How can an antibody grip a surface that mixes positive and negative charges with aromatic rings and exposed backbone? That is the problem posed by this site on a DUF3467 domain-containing protein from Paucidesulfovibrio. Every polar group buried there must give up water, so a new contact may or may not repay its cost.

Target: MGKQAVDQKGNALHIQADPELEYQYYDIFNVYVGAEEVVLELGNRHRSDPATGVVHQRVVLSPGTARRLVRTLGQGLETMEKKIRSALDEAGKYPTN

Starting antibody Fv: VH: QVQLQESGAEVMKPGASVKISCKATGYTSTYEAFEWMKQRPGGGLEYIGEIIQKTGKIYYNEKFKGKATFTADTSSNTAYMQLSSLTSEDSAVYYCARWENLRSYWGQGTTLTVSS VL: DIELTQSPATLSVTPGDSVSLSCRASQSVDRRLHWYQQKSHEPPRLLIKYASQRSSGIPSRFSGSGSGTDFTLSINSVETEDFGMYFCGQDDDLPLTFGGGTKLEIK

Computed backbone of the complex, before any changes:
């Protein structure tokens, strides 16, 4: 079960997306935090220069929205880590040697 | 939108040298490279190397060091690959390519035939 | 050099069939594995970038999956224009390398 999306006030939302909306994979980021705005720069490591990252997307959030995003990401990752640990523990209980 | 136009097909004798060009039109970023690939008939793709024209930074695949030499002309947005000391093993289609804004653009290919 | 091994070498199918093509890397490339289609006498065309993301204009019948060393390209309900060669390529480490290809041909 995924997390429910919420607005700035915490109200639950129903999410819609155009079927044509493409997913993008990013493996680098940079973050600027100010009093009025948080900017996420997302991108990818350069194909041939490993010391270079190429920014492909800039996302602007309010500080409040950014704080909620961090919390939601943290909770989701913790849940996924617990699932992995449980699967490994079950494998250890019933060795396949 | 980027388009890459390569120079035309070449027929060469063993021992000669050839220079293949790749002209880009449309927006090209300063940090992306002109990449070069070789494809023998019925074969797979081999990466020869690349050049970033803004900085002049070059990478050669070890297999092609001494065979391929890259140059570029920033004013015409054109990259060049010279192949030296040609043998029959150099007969192939040669592609230039660019990775721009998460898209892959390829030239039409340059067929090189080396025959005695 | 990172070796990419594609299998099978050839798939013979009838239009409408669904197929899966395999690409295996000699070491992890994370998600930096891309799929290309090449038709006769044409340059390669990017289909899938970063293992699972369709490139612009690619029909939804093409999908990709995998991470690390094992990758799959799936074509749901093959159409006549899909016949040709399919290559995987990695850009996690230099030199850039490609698989040997899978030929998709009409049965």
């Amino acid at each position: 079960m995924g997390k429910q999306a919420v607005d700035q006030k915490g109200n639950a939302l129903h999410i819609q997306a155009d079927p044509e909306l493409e997913y993008q994979y990013y493996d680098i980021f940079n973050v600027y935090v100010g009093a009025e705005e948080v900017v996420l720069e997302l991108g990818n490591r350069h194909r041939s220069d490993p010391a270079t990252g190429v920014v492909h997307q800039r996302v602007v959030l309010s500080p409040g929205t950014a704080r909620r995003l961090v919390r939601t990401l943290g909770q989701g990752l913790e849940t996924m880590e617990k699932k992995i640990r449980s699967a490994l523990d079950e494998a250890g209980k019933y060795p396949t040697n | 939108q980027v388009q890459l136009q390569e120079s035309g097909a070449e027929v060469m004798k063993p021992g000669a040298s050839v220079k293949i060009s790749c002209k880009a039109t449309g927006y090209t970023s300063t940090y992306e490279a002109f990449e070069w690939m070789k494809q023998r008939p019925g074969g797979g793709l081999e990466y020869i190397g690349e050049i970033i024209q803004k900085t002049g930074k070059i990478y050669y695949n070890e297999k092609f060091k001494g065979k391929a030499t890259f140059t570029a002309d920033t004013s015409s947005n054109t990259a060049y690959m010279q192949l030296s000391s040609l043998t029959s093993e150099d007969s192939a289609v040669y592609y230039c390519a660019r990775w721009e804004n998460l898209r892959s653009y390829w030239g039409q290919g340059t067929t090189l035939t080396v025959s005695s | 050099d990172i070796e990419l091994t594609q299998s099978p070498a050839t798939l013979s199918v009838t239009p409408g069939d669904s197929v899966s093509l395999s690409c295996r890397a000699s070491q992890s490339v994370d998600r930096r594995l891309h799929w290309y289609q090449q038709k006769s006498h044409e340059p390669p065309r990017l289909l899938i970038k970063y293992a699972s993301q369709r490139s612009s204009g690619i029909p939804s019948r093409f999908s990709g999956s995998g991470s690390g060393t094992d990758f799959t390209l799936s074509i749901n309900s093959v159409e006549t224009e899909d016949f040709g060669m399919y290559f995987c390529g990695q850009d996690d480490d230099l030199p850039l390398t490609f698989g040997g290809g899978t030929k998709l041909e009409i049965k």

HC and LC mark the antibody's heavy and light chains, each numbered sequentially; residues without a prefix belong to the target. The site lies mostly on two loops, Glu22 to Tyr26 and His46 to Pro50, with strand residues Asp27, Asn44, Arg45, Val54 and His56. All structures and effects on binding here come from computation, not experiment. Each variant is made from the running best, initially the starting design.

## Variant 1: LC position 91

Q: What is the predicted binding outcome of LC Asp91Asn?

A: No meaningful shift. This CDR-L3 aspartate packs against Arg47 and forms a salt bridge with it. Asparagine loses the bridge but keeps the packing, hydrogen-bonds to the Arg47 backbone and uses its own backbone to bond with Arg45. LC Arg32 meanwhile loses its bond to the Arg45 backbone. The exchanges may roughly cancel.

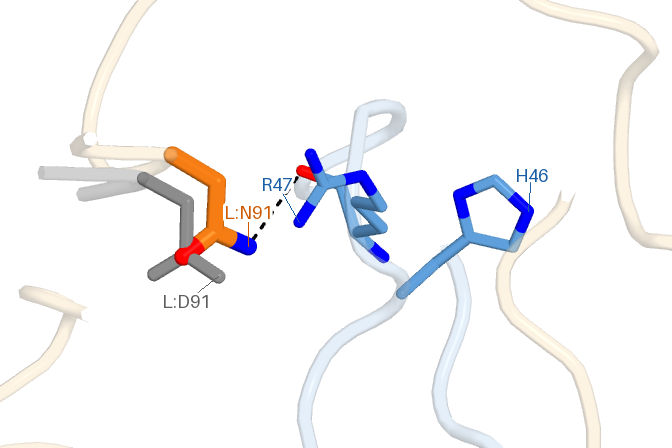
LC Asp91Asn beside His46 and Arg47, with the old side chain gray, the new one orange and target residues blue. Here and below, any dashes link polar atoms that lie close in one sampled model; some don't hold up in repeat predictions, and the text doesn't count them.

## Variant 2: LC position 31

Q: Does LC Arg31His bring stronger predicted binding than the running best?

A: No, the two are about level. Both side chains rest against Tyr25 from CDR-L1, suggesting that this contact needs no full positive charge.

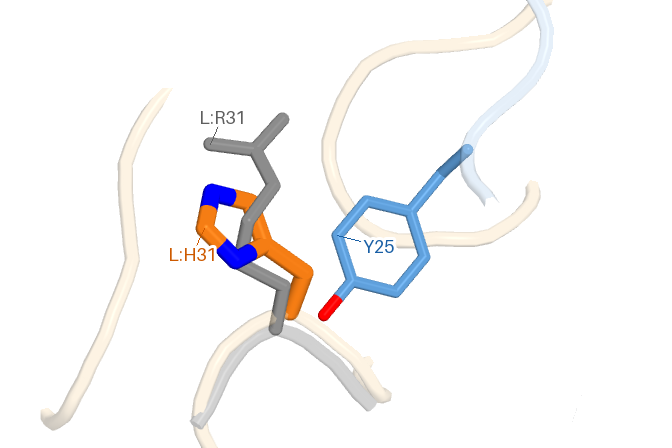
LC Arg31His beside Tyr25.

## Variant 3: HC position 35

Q: Would the HC Glu35Ser variant be expected to bind less well than the running best?

A: Yes, less well. The CDR-H1 glutamate forms a salt bridge with Arg47, whereas the short, neutral serine makes no lasting target contact. Arg47 probably needs a partner with glutamate's reach or charge here.

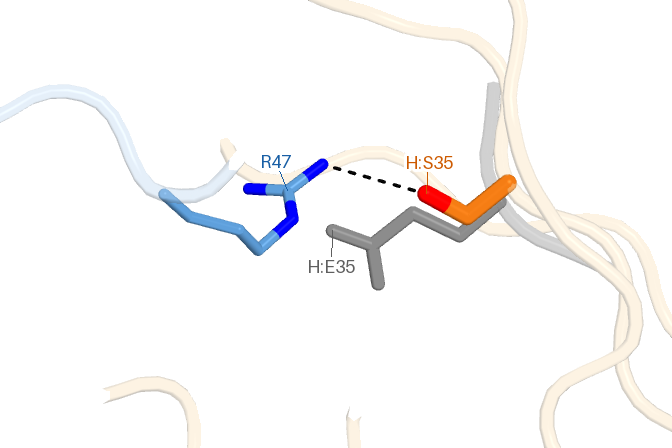
HC Glu35Ser beside Arg47.

## Variant 4: HC position 32

Q: Consider HC Glu32Ile. Does it raise, lower or preserve predicted binding?

A: It preserves it. This CDR-H1 glutamate only grazes His46 and Val54, and isoleucine only grazes His46. So marginal a contact seems to gain little from a hydrophobic side chain.

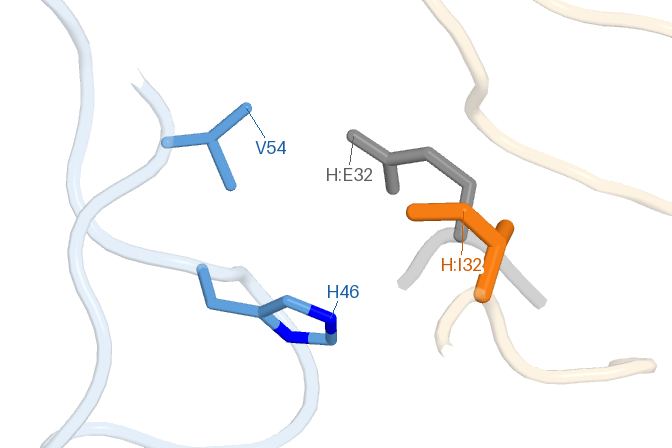
HC Glu32Ile near His46 and Val54.

## Variant 5: LC position 91

Q: Is modelled binding worse or better with LC Asp91Phe?

A: Neither. Phenylalanine gives up the salt bridge but still packs against Arg47. As with asparagine, its backbone bonds to Arg45 while LC Arg32 loses its bond to that residue's backbone. All three residues tried here pack on Arg47, so packing may matter more than charge.

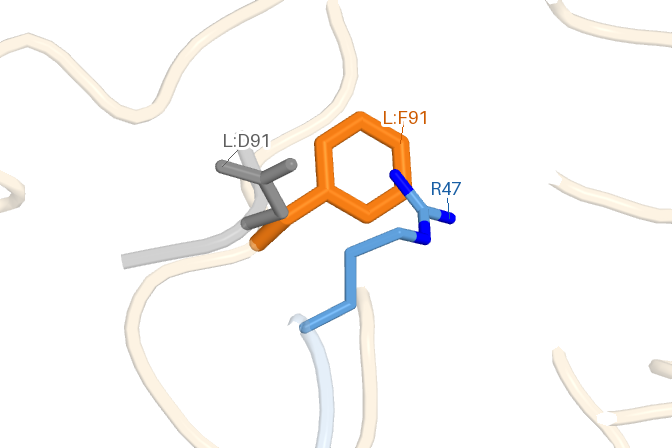
LC Asp91Phe beside Arg47.

## Variant 6: LC position 94

Q: What does LC Leu94Tyr do to predicted binding?

A: It reduces it. Leucine in CDR-L3 lies against Ser48. With tyrosine, the complex cannot be placed reliably, so no new contacts can be read. The larger ring may crowd this loop, but that is conjecture.

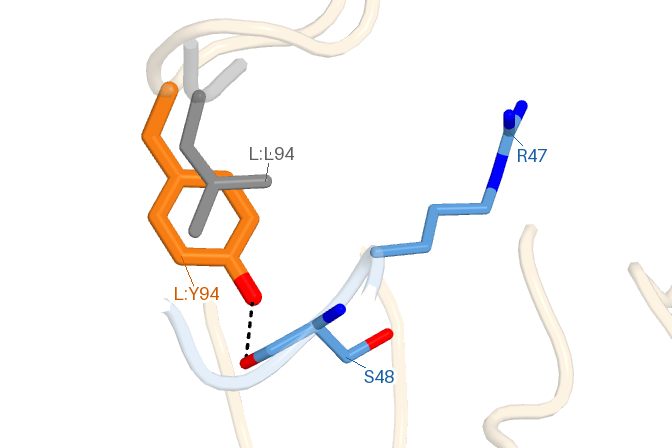
LC Leu94Tyr near Arg47 and Ser48.

## Variant 7: LC position 92

Q: Does LC Asp92Gln strengthen computed binding?

A: No, it matches the running best. The CDR-L3 aspartate holds Arg45 through a salt bridge and a hydrogen bond from its own backbone. Glutamine keeps only the latter. The bridge appears dispensable, perhaps because water competes well for both charges.

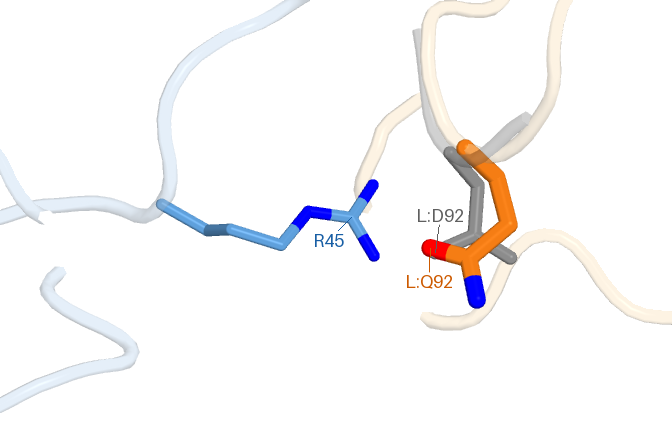
LC Asp92Gln beside Arg45.

## Variant 8: LC position 54

Q: Would the LC Arg54Lys variant be predicted to bind less well?

A: No, about as well. Both residues are positive and merely brush Glu22 from CDR-L2, so little changes at the interface.

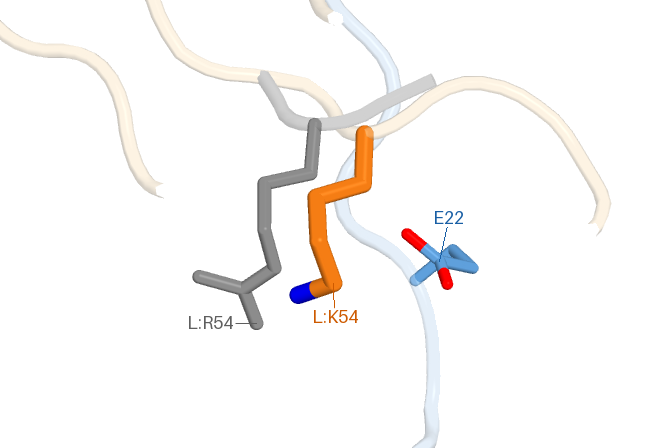
LC Arg54Lys near Glu22.

## Variant 9: LC position 53

Q: Consider LC Gln53Tyr. Is predicted binding raised, lowered or preserved?

A: Raised. The CDR-L2 glutamine packs against Tyr23, Gln24 and Tyr25 and hydrogen-bonds to the backbone of the last two. Tyrosine keeps only the packing with Tyr23 and Tyr25, while LC Ser56 gains a hydrogen bond to Glu22. A broad ring against two target rings plausibly outweighs the lost bonds. This variant becomes the running best.

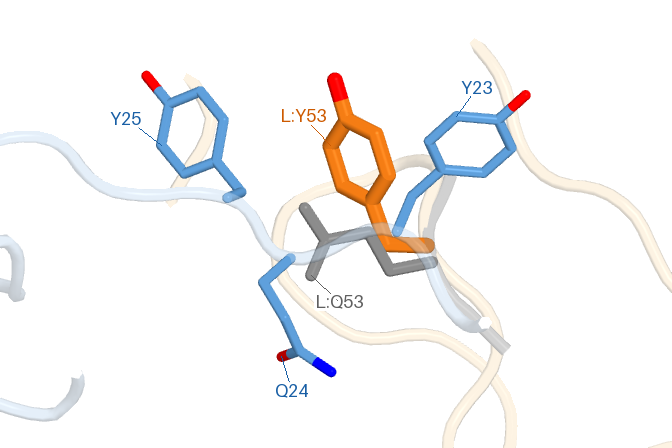
LC Gln53Tyr beside Tyr23, Gln24 and Tyr25.

## Variant 10: LC position 32

Q: Is predicted binding worse or better with LC Arg32Leu?

A: Far worse. This CDR-L1 arginine forms a salt bridge with Asp27, packs against Arg45 despite their like charges, and hydrogen-bonds to its backbone. The leucine variant yields no trustworthy arrangement of the complex. Leucine can supply neither polar interaction, which probably removes an anchor.

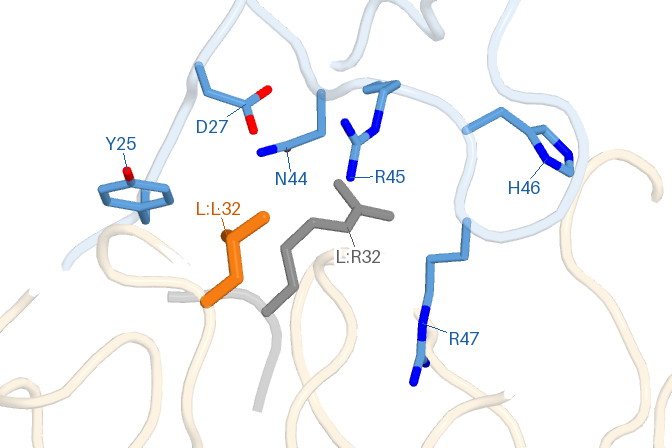
LC Arg32Leu among target residues including Asp27 and Arg45.

## Variant 11: HC position 50

Q: What is the computed binding outcome of HC Glu50Ser?

A: An improvement. Serine keeps the hydrogen bond that this CDR-H2 glutamate makes to Ser48. New packing appears between HC Glu35 and Arg47, HC Ile52 and His46, and HC Lys57 and Asp49. A smaller, neutral partner may let the target loop settle closer without burying a charge. The edit joins LC Gln53Tyr in the running best.

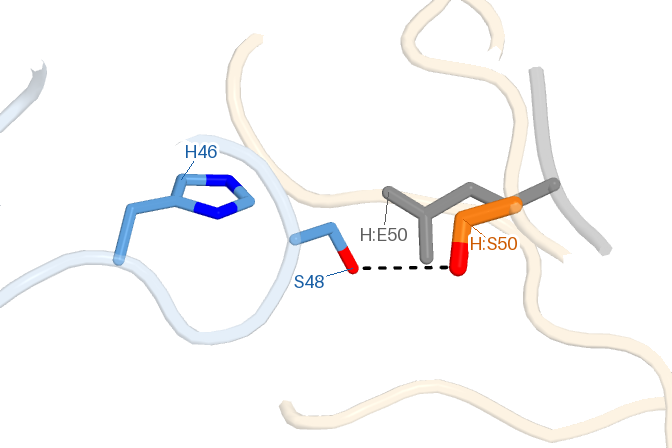
HC Glu50Ser near His46 and Ser48.

## Variant 12: HC position 102

Q: Does HC Leu102Gln bring stronger predicted binding than the running best?

A: Yes, stronger. The CDR-H3 leucine packs against Gln24, Tyr26 and His56. Glutamine packs against Gln24 and Tyr25 instead, and hydrogen-bonds to Asn44 and the Tyr25 backbone. Its amide seems to satisfy polar groups that leucine cannot.

The neighbors adjust too. HC Asn101 now meets His56, LC Leu96 meets Arg47, and LC Lys49 moves its hydrogen bond from Gln24 to the Tyr23 backbone. Packing of HC Tyr31 on Val54 and LC Tyr50 on Asn44 is lost. The edit is carried forward.

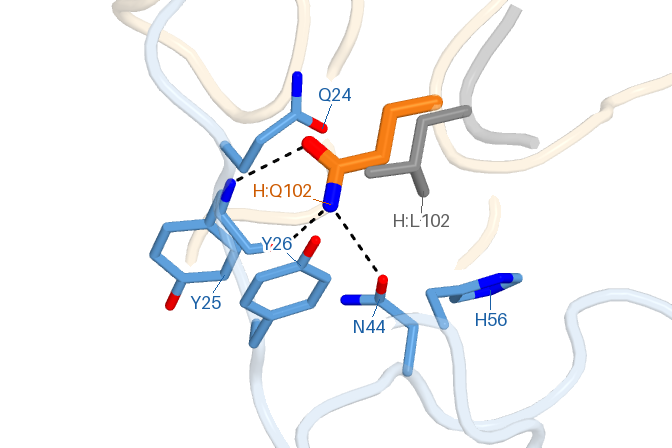
HC Leu102Gln among Gln24, Tyr25, Tyr26, Asn44 and His56.

## Variant 13: HC position 103

Q: Would the HC Arg103Tyr variant be expected to bind less well?

A: No, about as well. In CDR-H3, arginine's salt bridge with Glu22 gives way to tyrosine's hydrogen bonds with Glu22 and Gln24. LC Ser56 gains a bond to Glu22, but LC Lys49 loses its bridge there and HC Gln102 loses its bond to Asn44. Gains and losses apparently balance.

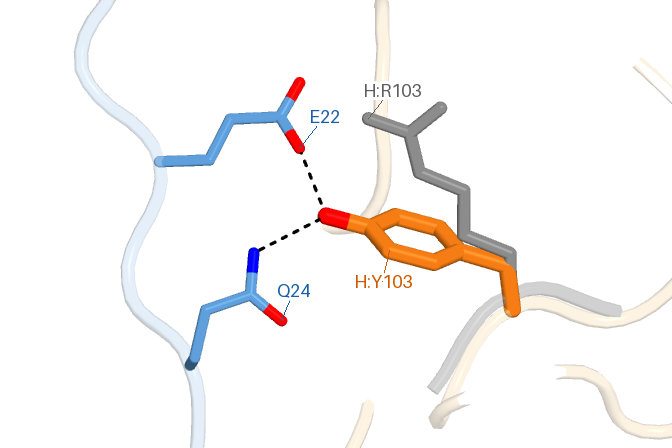
HC Arg103Tyr beside Glu22 and Gln24.

## Variant 14: LC position 96

Q: Consider LC Leu96Met. Does it raise, lower or preserve modelled binding?

A: It preserves it. Both side chains pack against Arg47 from CDR-L3, and their similar size and nonpolar character probably make them interchangeable.

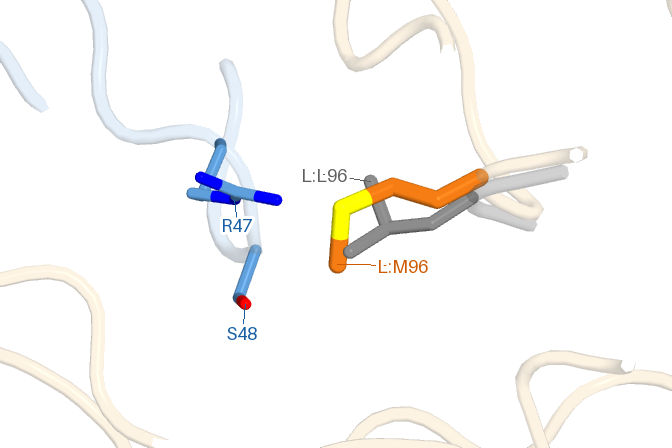
LC Leu96Met near Arg47 and Ser48.

## Variant 15: LC position 30

Q: Is computed binding worse or better with LC Asp30Ser?

A: Neither. This CDR-L1 position makes no persistent target contact with either residue, so there is no direct interaction to lose.

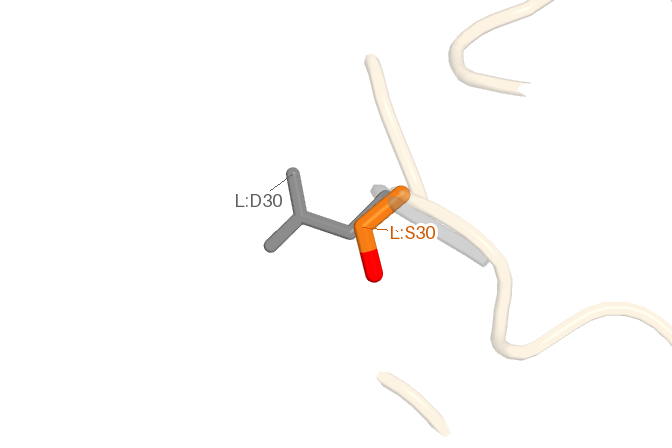
LC Asp30Ser, with no target residue close enough to draw.

## Variant 16: HC position 32

Q: What is the predicted outcome of HC Glu32Asp?

A: No meaningful shift. Glutamate now skims His46, Val54 and His56, and the shorter aspartate skims only His46. LC Lys49 gains packing on Glu22 while HC Glu35 loses packing on Arg47. As with isoleucine, the position looks peripheral.

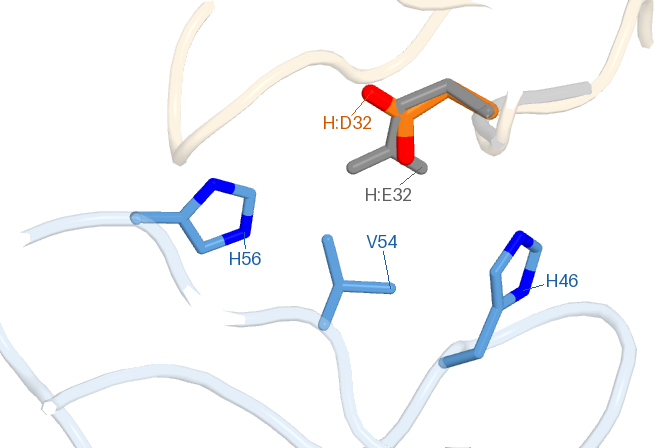
HC Glu32Asp near His46, Val54 and His56.

## Variant 17: HC position 103

Q: Does HC Arg103Lys strengthen predicted binding?

A: No, it stays about the same. Lysine keeps the salt bridge with Glu22. Since tyrosine is also tolerated, a polar partner for Glu22 seems sufficient, charged or not.

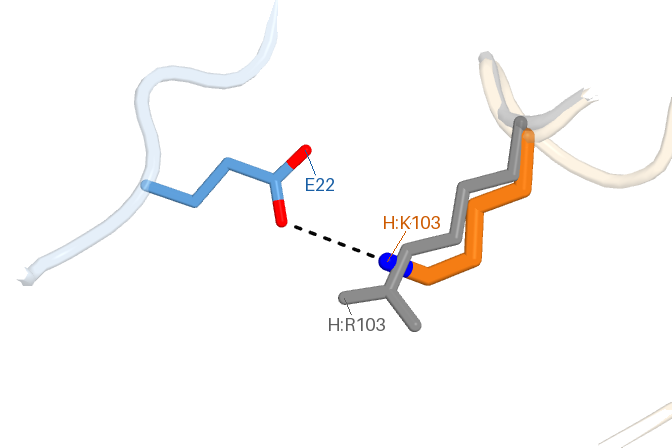
HC Arg103Lys beside Glu22.

## The resulting design

The best design overall is variant 12, carrying LC Gln53Tyr/HC Glu50Ser/HC Leu102Gln. Its predicted binding is far better than that of the start, though confidence in the modelled interface is only moderate.

Final sequence: VH: QVQLQESGAEVMKPGASVKISCKATGYTSTYEAFEWMKQRPGGGLEYIGSIIQKTGKIYYNEKFKGKATFTADTSSNTAYMQLSSLTSEDSAVYYCARWENQRSYWGQGTTLTVSS VL: DIELTQSPATLSVTPGDSVSLSCRASQSVDRRLHWYQQKSHEPPRLLIKYASYRSSGIPSRFSGSGSGTDFTLSINSVETEDFGMYFCGQDDDLPLTFGGGTKLEIK

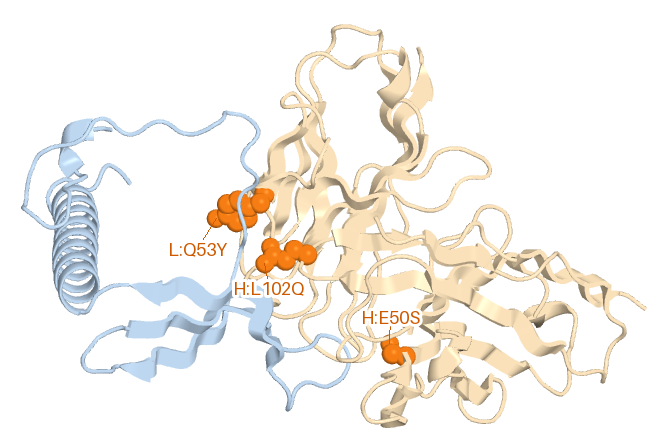
The final complex, with the target pale blue, the antibody pale orange and side chains that differ from the start as orange spheres.

## What this target wants

The predictions favor two charged anchors: LC Arg32 reaching Asp27 and Arg45, and HC Glu35 pairing with Arg47. They also favor an aromatic ring at LC 53 against Tyr23 and Tyr25, a small neutral hydrogen-bonding group at HC 50 beside Ser48, and an amide at HC 102 facing Asn44 and the Tyr25 backbone. HC Trp99 on Arg47 and HC Lys57 on Asp49 also contribute contacts, but are untested.

Other salt bridges look negotiable. Those at LC 91, LC 92 and HC 103 can each be given up singly with little predicted change, and the peripheral LC 30, LC 54 and HC 32 offer no gain with the residues tried. The predictions argue against a nonpolar replacement at LC 32, a short neutral one at HC 35, and a bulky ring in place of leucine at LC 94.